A minibinder against a helical face of MntA

The binder covers a helical surface of the protein adenylyltransferase MntA from Shewanella oneidensis, where a hydrophobic patch is bordered by acidic residues, a lysine and several glutamines. All structures and outcomes described here are computed, not measured.

Target sequence: MQQLNENKIIKLLRDNIPKLQLIYLFGSYSQGTQHRNSDIDIAVLAADTLDNIARWELAQKLASALDSDVDLVDLRSASTVLCQQVVTQGKQLWGTQQDDELFAVKTISMYQHLQAERQAIIDDVMANTAAKAHRGESL

Starting binder sequence: STPAEQQARILEKFARFADLLVPAAESNPDIQEQGREFAEEAWAYLDGEKTDEGAYRVFSEKLFPFLHENMPEIERLLAAYDEANQ

Predicted starting complex, target first:
Amino acid sequence: MQQLNENKIIKLLRDNIPKLQLIYLFGSYSQGTQHRNSDIDIAVLAADTLDNIARWELAQKLASALDSDVDLVDLRSASTVLCQQVVTQGKQLWGTQQDDELFAVKTISMYQHLQAERQAIIDDVMANTAAKAHRGESL
Amino acid sequence: STPAEQQARILEKFARFADLLVPAAESNPDIQEQGREFAEEAWAYLDGEKTDEGAYRVFSEKLFPFLHENMPEIERLLAAYDEANQ
Repeated sequence: MQQLNENKIIKLLRDNIPKLQLIYLFGSYSQGTQHRNSDIDIAVLAADTLDNIARWELAQKLASALDSDVDLVDLRSASTVLCQQVVTQGKQLWGTQQDDELFAVKTISMYQHLQAERQAIIDDVMANTAAKAHRGESL
Repeated sequence: STPAEQQARILEKFARFADLLVPAAESNPDIQEQGREFAEEAWAYLDGEKTDEGAYRVFSEKLFPFLHENMPEIERLLAAYDEANQ
């Protein structure tokens, strides 16, 4: 990873988010594929969902401090797909190992549950499509 | 990092989580036993003693549904354990 000021990110987030539990870097900066114009993708988890206005204001503070565009994600309200991306491809900047492990396990077990439900729905659609085809051919 | 390295890191997080869950779940024998089985399976795979794709199938057929169905109780057990050991 290039010379991103991770300590400044951690300090700003800890100073402004009550009951903060986790900070992740994700996207291009976590994978080392960033350009000069790449957004800095940051994800946080706190005990409570962040207020949307407060989150936007904090993203602007980070952007100013880092002289780069910042996308600040609240993992408590993010989609399971995005959470899964963060835990599988992201870099933990701050938080306990235990909090990270619990969040990863929760996210992946939910992701797998949703995949299993989608498979059941796909199977049901295929069965209904076959039934419709038989009725159509009989006509 | 490669997809295989990502999978290993994730499996290691699951293994360490299971090691933590076992002592925390003393009051819930069903959860504790599943945690023990999960820890054994995950560490066996990470140590290279099990190398086939069947390990992932056991995870998806048994472990992920178990975790999903029991996550609220698991979180409660971990929180109580952390508080008791502060």

The binder has 86 residues, so any higher number belongs to the target. From helix 1, Ile10, Phe14 and Phe17 cover target Leu102, Val105 and Ile108, while Lys13 and Arg16 meet Asp100 and Glu101. Helix 3 sets Phe64, Leu67, His68, Met71 and Glu75 along the stretch from Val105 to His113. Each mutant is built on and compared with the reference, the best design so far, which is initially the starting binder.

1. The Ile10Leu, Phe17Val and Phe64Met edits seem to hurt predicted binding badly. Leu10 keeps target Ile108 but loses Thr88, Val17 falls short of Leu102, and Met64 only grazes Gln112, where the phenyl ring lay against both Ile108 and Gln112. The binder shifts, plausibly because it covers the hydrophobic patch less well.

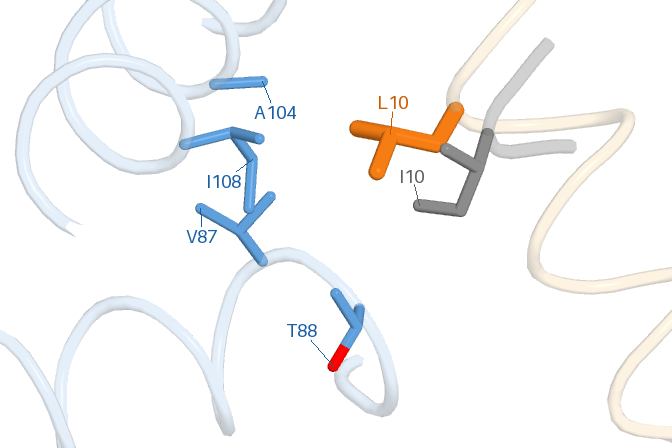
Ile10Leu near target Val87, Thr88, Ala104 and Ile108, with the old binder laid onto the new pose, the old side chain gray, the new one orange and target residues blue. Each close-up shows one of several predicted models, with close polar atoms joined by dashes; only those that persist from model to model count as bonds in the text.

2. With Ile10Leu, Phe17Val and Phe64Ser, predicted binding is far worse than that of the reference. Val17 retains the target neighbors of the phenylalanine, but Leu10 again loses Thr88, and the small, polar Ser64 makes no lasting contact. Binder Leu67 also leaves Val105, which suggests poorer packing along helix 3.

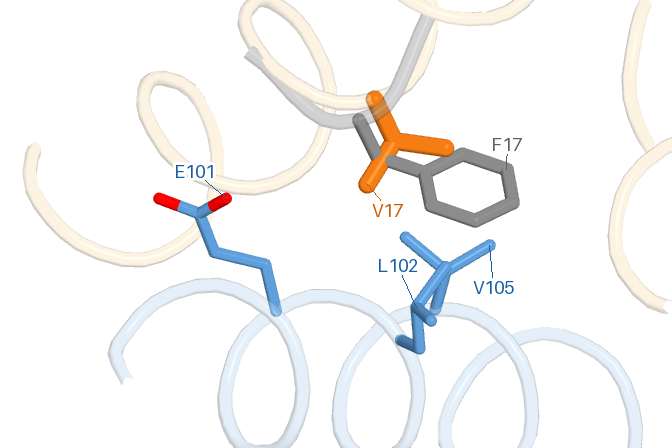
Phe17Val beside target Glu101, Leu102 and Val105.

3. After Lys13Tyr, Arg16Glu and Met71Asp, the binder is expected to bind far more loosely. The edits remove the salt bridge to target Asp100, put an acid where arginine met Glu101, and replace the methionine that rested on Lys106. Charge repulsion may contribute, but the pose is too uncertain for new contacts to be read.

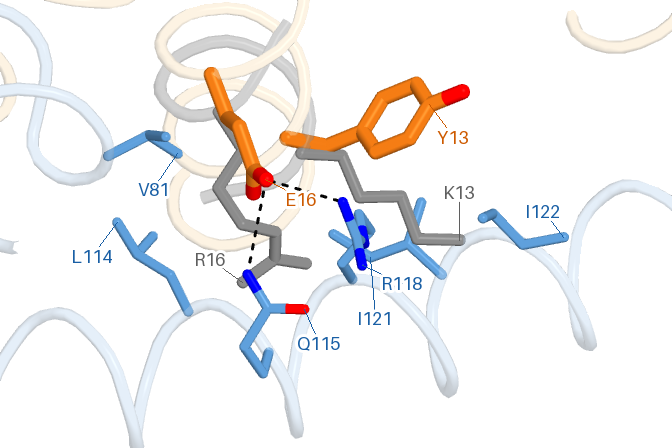
Lys13Tyr and Arg16Glu, with the old binder laid onto the new pose and target Leu114, Gln115, Arg118 and Ile121 among the residues drawn.

4. With Phe17Val, Ser60Asn and Phe64Met, modelled binding goes down sharply. Val17 holds only target Val105, Met64 merely brushes Ile108 and Gln112, and position 60 has no steady contact before or after. The binder shifts and its Ile10 leaves Ile108, perhaps because the smaller side chains no longer brace the helices against the patch.

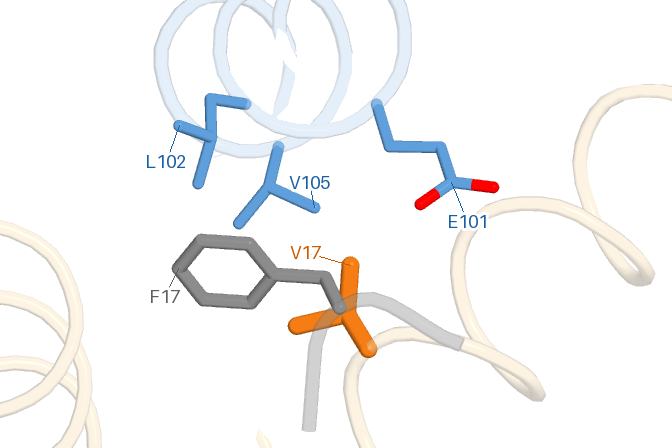
Phe17Val with target Glu101, Leu102 and Val105.

5. The predicted outcome for His68Tyr and Asp82Glu, set against the reference, is a wash. Tyr68 lies on target Met110 and His113 as the histidine did, though without the hydrogen bond to His113, and Glu82 gives up the hydrogen bond to Gln98. Ring packing may matter more here than these bonds. Neither edit is kept.

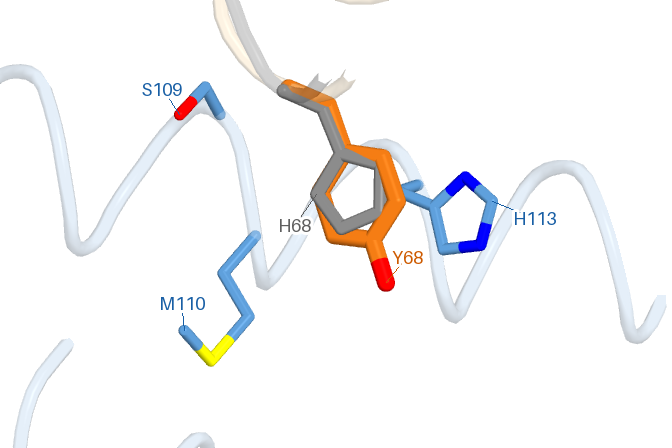
His68Tyr beside target Ser109, Met110 and His113.

6. For the Leu20Asn, Phe64Tyr and His68Met mutant, the computed result is a loss of binding. Asn20 trades packing against target Gln98 for a hydrogen bond to Glu101, Tyr64 moves from Ile108 and Gln112 to Ser109 and Met110, and Met68 leaves Met110 and His113 to skim Lys106. The shifted pose also breaks the salt bridge from binder Glu75 to Lys106, a cost that the new hydrogen bonds apparently do not repay.

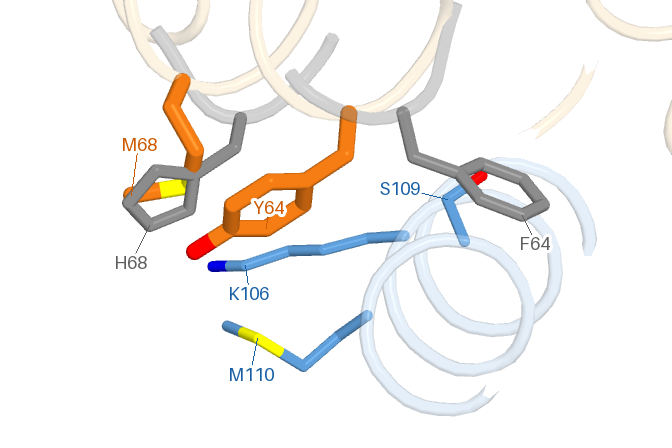
Phe64Tyr and His68Met near target Lys106, Ser109 and Met110, with the old binder laid onto the new pose.

7. The Lys13Asp, Tyr56Leu and Met71Trp edits appear to do great harm to predicted binding. No reliable pose emerges. An aspartate in place of the lysine that paired with target Asp100 could repel that acid, and tryptophan may be too bulky for the methionine's place on Lys106. Binder Tyr56 has no steady contact to lose.

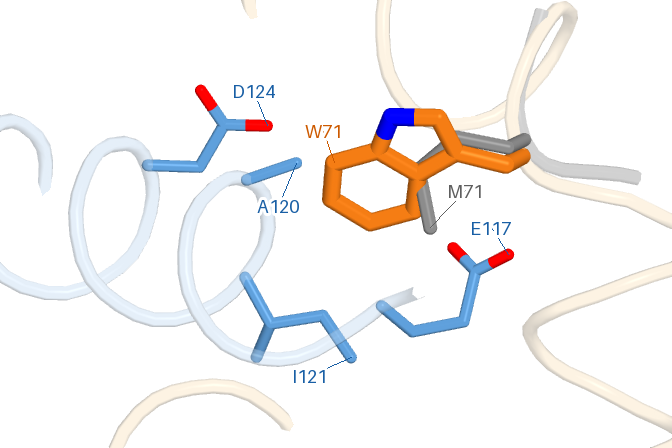
Met71Trp with target Glu117, Ala120, Ile121 and Asp124, the old binder overlaid on the new pose.

8. With Arg9His, Arg16Asp and His68Ser, modelled binding falls far below that of the reference. Position 9 stays marginal, but Asp16 brings a negative charge close to target Glu101, against which the arginine rested. Ser68 loses the histidine's hold on Met110 and His113. Repulsion and lost ring packing could both explain why the binder shifts.

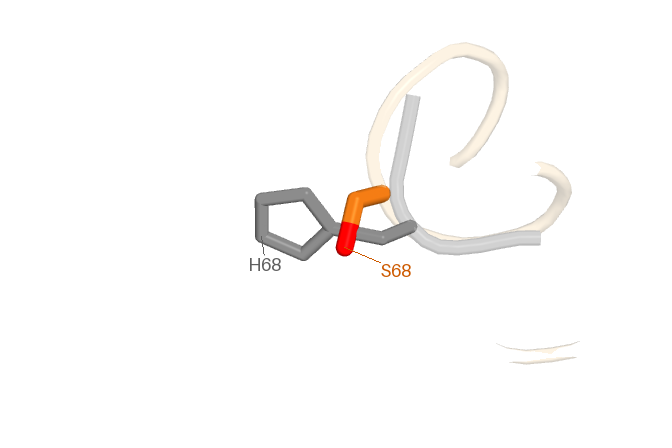
His68Ser, with the old binder laid onto the new pose and no target residue close enough to draw.

9. After Phe17Val and His68Tyr, the binder is predicted to bind more loosely. Val17 still meets target Glu101, Leu102 and Val105, while Tyr68 keeps the hydrogen bond to His113 but loses Met110. The pose shifts and binder Leu67 comes off Val105, so the cost may lie in how the whole binder sits.

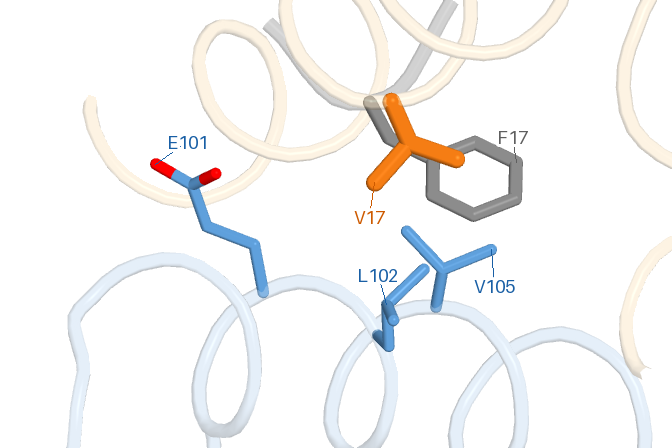
Phe17Val near target Glu101, Leu102 and Val105, the old binder overlaid on the new pose.

10. With Ile10Leu, Gly54Ala and Phe64Met, computed binding drops steeply. Leu10 only skims the target site around Thr88 and Ile108 where isoleucine sat, Met64 keeps Gln112 but not Ile108, and position 54 stays out of contact. The binder moves. Leucine branches farther from the backbone than isoleucine and may fit less well, although its effect is not isolated.

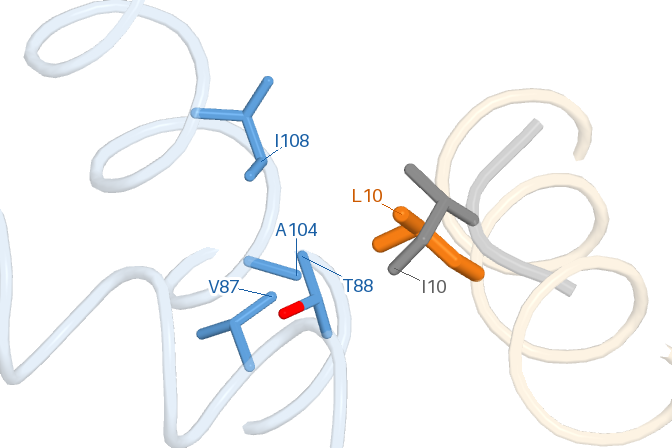
Ile10Leu beside target Val87, Thr88, Ala104 and Ile108.

11. The predicted outcome for Arg9Trp, Tyr56Thr and His68Gln is a large loss against the reference. Of the replaced residues, only His68 has a firm hold on the target, at Met110 and His113. Removal of its ring is a plausible cause, but the binder cannot be placed with confidence, so contacts do not settle the matter.

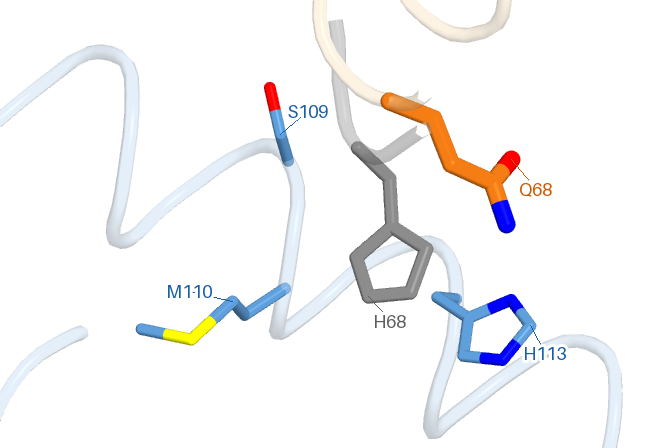
His68Gln with target Ser109, Met110 and His113.

12. For the Phe17Val, Phe64Met and Arg76Glu mutant, the modelled result is weaker binding than the reference. Val17 keeps the phenylalanine's partners and position 76 makes no steady contact, but Met64 loses target Ile108. Nearby, binder Leu67 leaves Val105, and His68 loses Met110 and its hydrogen bond to His113. Added packing by binder Met71 and Leu78 does not seem to compensate.

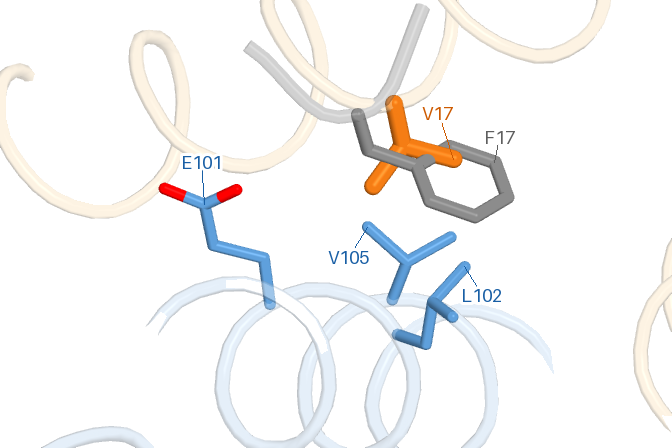
Phe17Val alongside target Glu101, Leu102 and Val105.

13. The Phe17Val, His68Tyr and Asp82Asn edits seem to help predicted binding. Tyr68 forgoes the hydrogen bond to target His113 but spreads across Ser109, Met110 and His113, while Val17 keeps Glu101 and Val105 and loses Leu102. Only Asp82Asn separates this mutant from mutant 9, so it makes the difference in this background. Its contacts do not show why, since a hydrogen bond to Gln98 dwindles to a light touch. All three edits enter the reference.

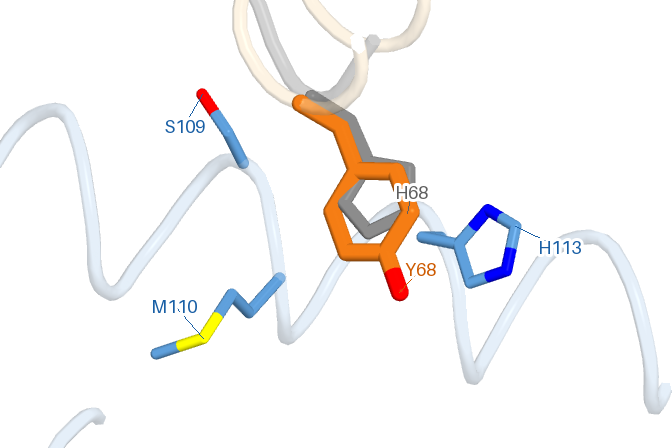
His68Tyr alongside target Ser109, Met110 and His113.

14. With Lys13Tyr, Phe64Thr and Tyr68His, predicted binding is about equal to that of the reference. Tyr13 replaces the salt bridge to target Asp100 with a hydrogen bond and lies against Asp100, Glu101 and Ala104. Thr64 loses Ile108 but hydrogen-bonds to Gln112, and His68 keeps Met110 and His113 without Ser109. Gains and losses apparently balance, and the reference stands.

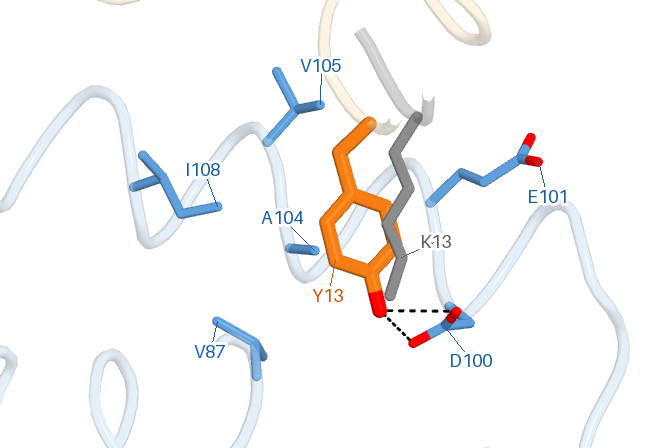
Lys13Tyr among target Val87, Asp100, Glu101, Ala104, Val105 and Ile108.

15. After Lys13Phe and Phe64Thr, the binder is expected to hold far more weakly. It has no dependable pose. Phenylalanine can offer target Asp100 neither the charge of lysine nor the hydroxyl of tyrosine, and the ring that covered Ile108 from position 64 is gone. The contrast with mutant 14 suggests that Asp100 needs a polar partner, though the two mutants also differ at position 68.

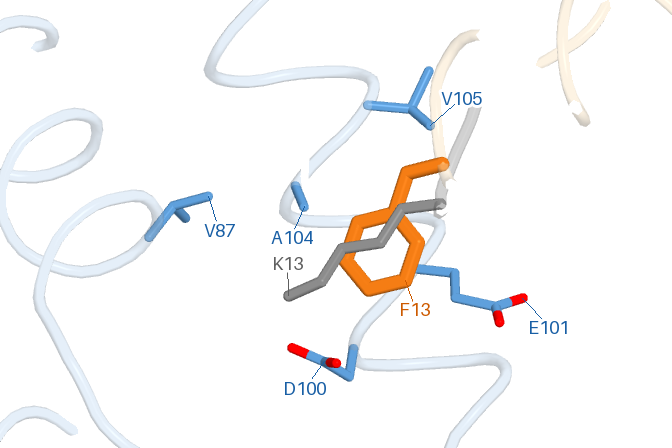
Lys13Phe with target Val87, Asp100, Glu101, Ala104 and Val105.

16. With Ile10Ser, Lys13His and Met71Tyr, modelled binding goes far down. The new pose is uncertain, so only the old contacts offer clues. Serine lacks the hydrocarbon that met target Thr88 and Ile108, a mostly neutral histidine is a poor salt-bridge partner for Asp100, and a rigid ring replaces the flexible methionine on Val105 and Lys106.

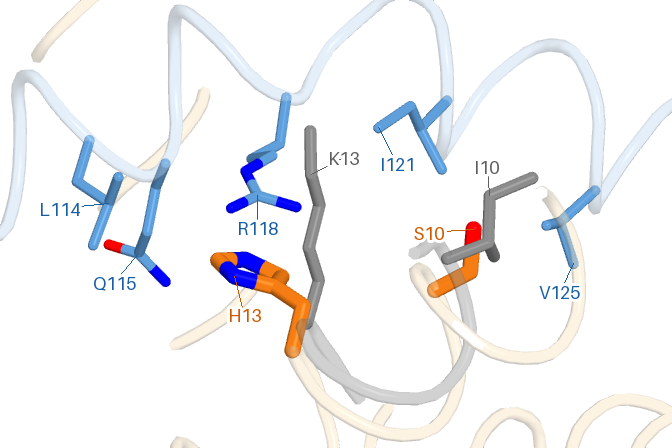
Lys13His and Ile10Ser with target Leu114, Gln115, Arg118, Ile121 and Val125, the old binder overlaid on the new pose.

17. The predicted outcome for Arg16His and Leu78Ile is a gain over the reference. His16 stays against target Glu101 and exchanges the arginine's salt bridge for hydrogen bonds to Gln97 and Glu101. Ile78 rests on Leu102 as leucine did, and binder Val17 now reaches Leu102 too. A closer fit may be responsible, though neither edit can be credited alone. Both are carried forward.

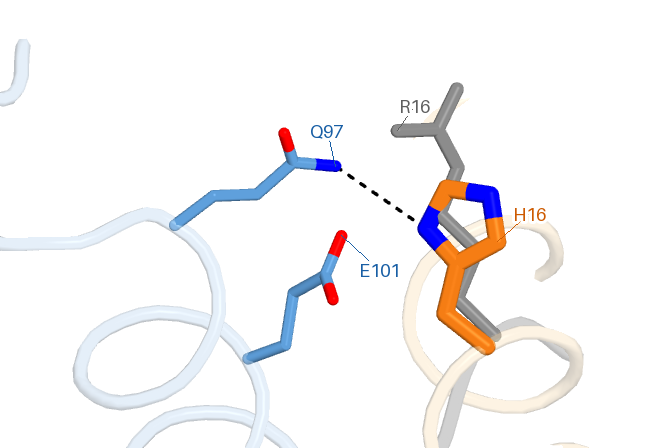
Arg16His beside target Gln97 and Glu101.

18. For the Glu12Thr, Glu37Ala and Leu67Phe mutant, the computed result is stronger binding than the reference. Phe67 puts a larger hydrophobic side chain in leucine's place on target Val105, while binder Phe64 loses Ile108. Positions 12 and 37 make no steady contact before or after, but shedding their negative charges could ease the approach to the target's acids. The contacts do not separate these explanations, and all three edits are kept.

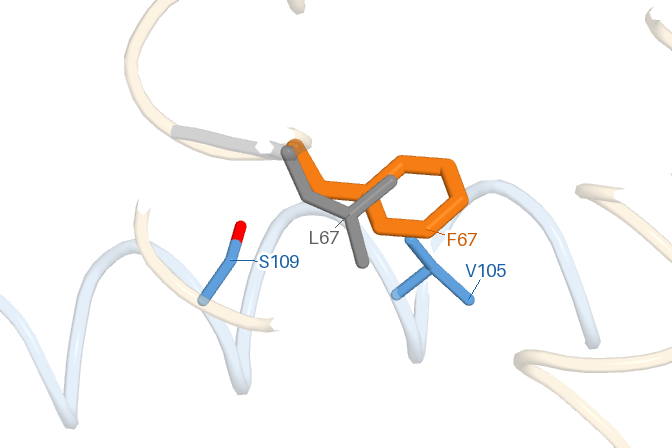
Leu67Phe beside target Val105 and Ser109.

Mutant 18 is the best design overall, carrying Glu12Thr, Arg16His, Phe17Val, Glu37Ala, Leu67Phe, His68Tyr, Leu78Ile and Asp82Asn. It is predicted to bind far better than the starting binder, and its interface is modelled with confidence.

Final binder sequence: STPAEQQARILTKFAHVADLLVPAAESNPDIQEQGRAFAEEAWAYLDGEKTDEGAYRVFSEKLFPFFYENMPEIERLIAAYNEANQ

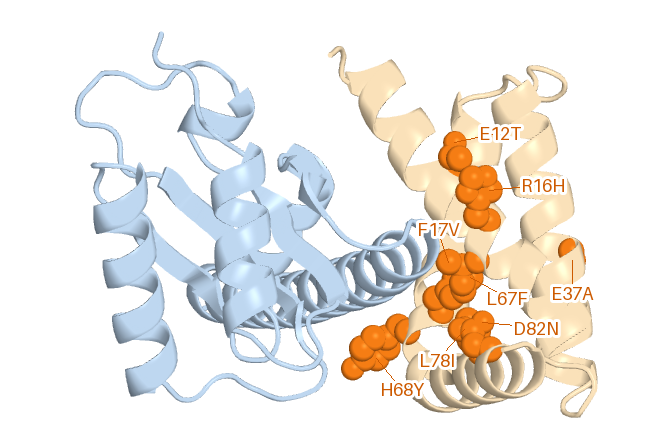
The whole final complex, with the target pale blue, the binder pale orange and the side chains that differ from the start as orange spheres.

The predictions favor hydrophobic cover over target Leu102, Val105 and Ile108, supplied by binder Ile10, Phe14, Val17, Phe67, Met71 and Ile78. Beside this core they favor a ring at position 68, tyrosine or histidine, against Met110 and His113, and phenylalanine at position 64 against Gln112, although threonine is tolerated there in one combination.

At the rim, they favor matched polar partners: Lys13 for target Asp100, a hydrogen-bonding His16 for Glu101, Glu75 for Lys106 and a neutral Asn82 for Gln98. They argue against acids at positions 13 and 16, phenylalanine at 13, side chains without a ring at 68, methionine or serine at 64, and replacement of Ile10 or Met71. These cautions come from edits made in groups, and context matters, as Val17 shows by appearing in several poorer mutants as well as in the best design.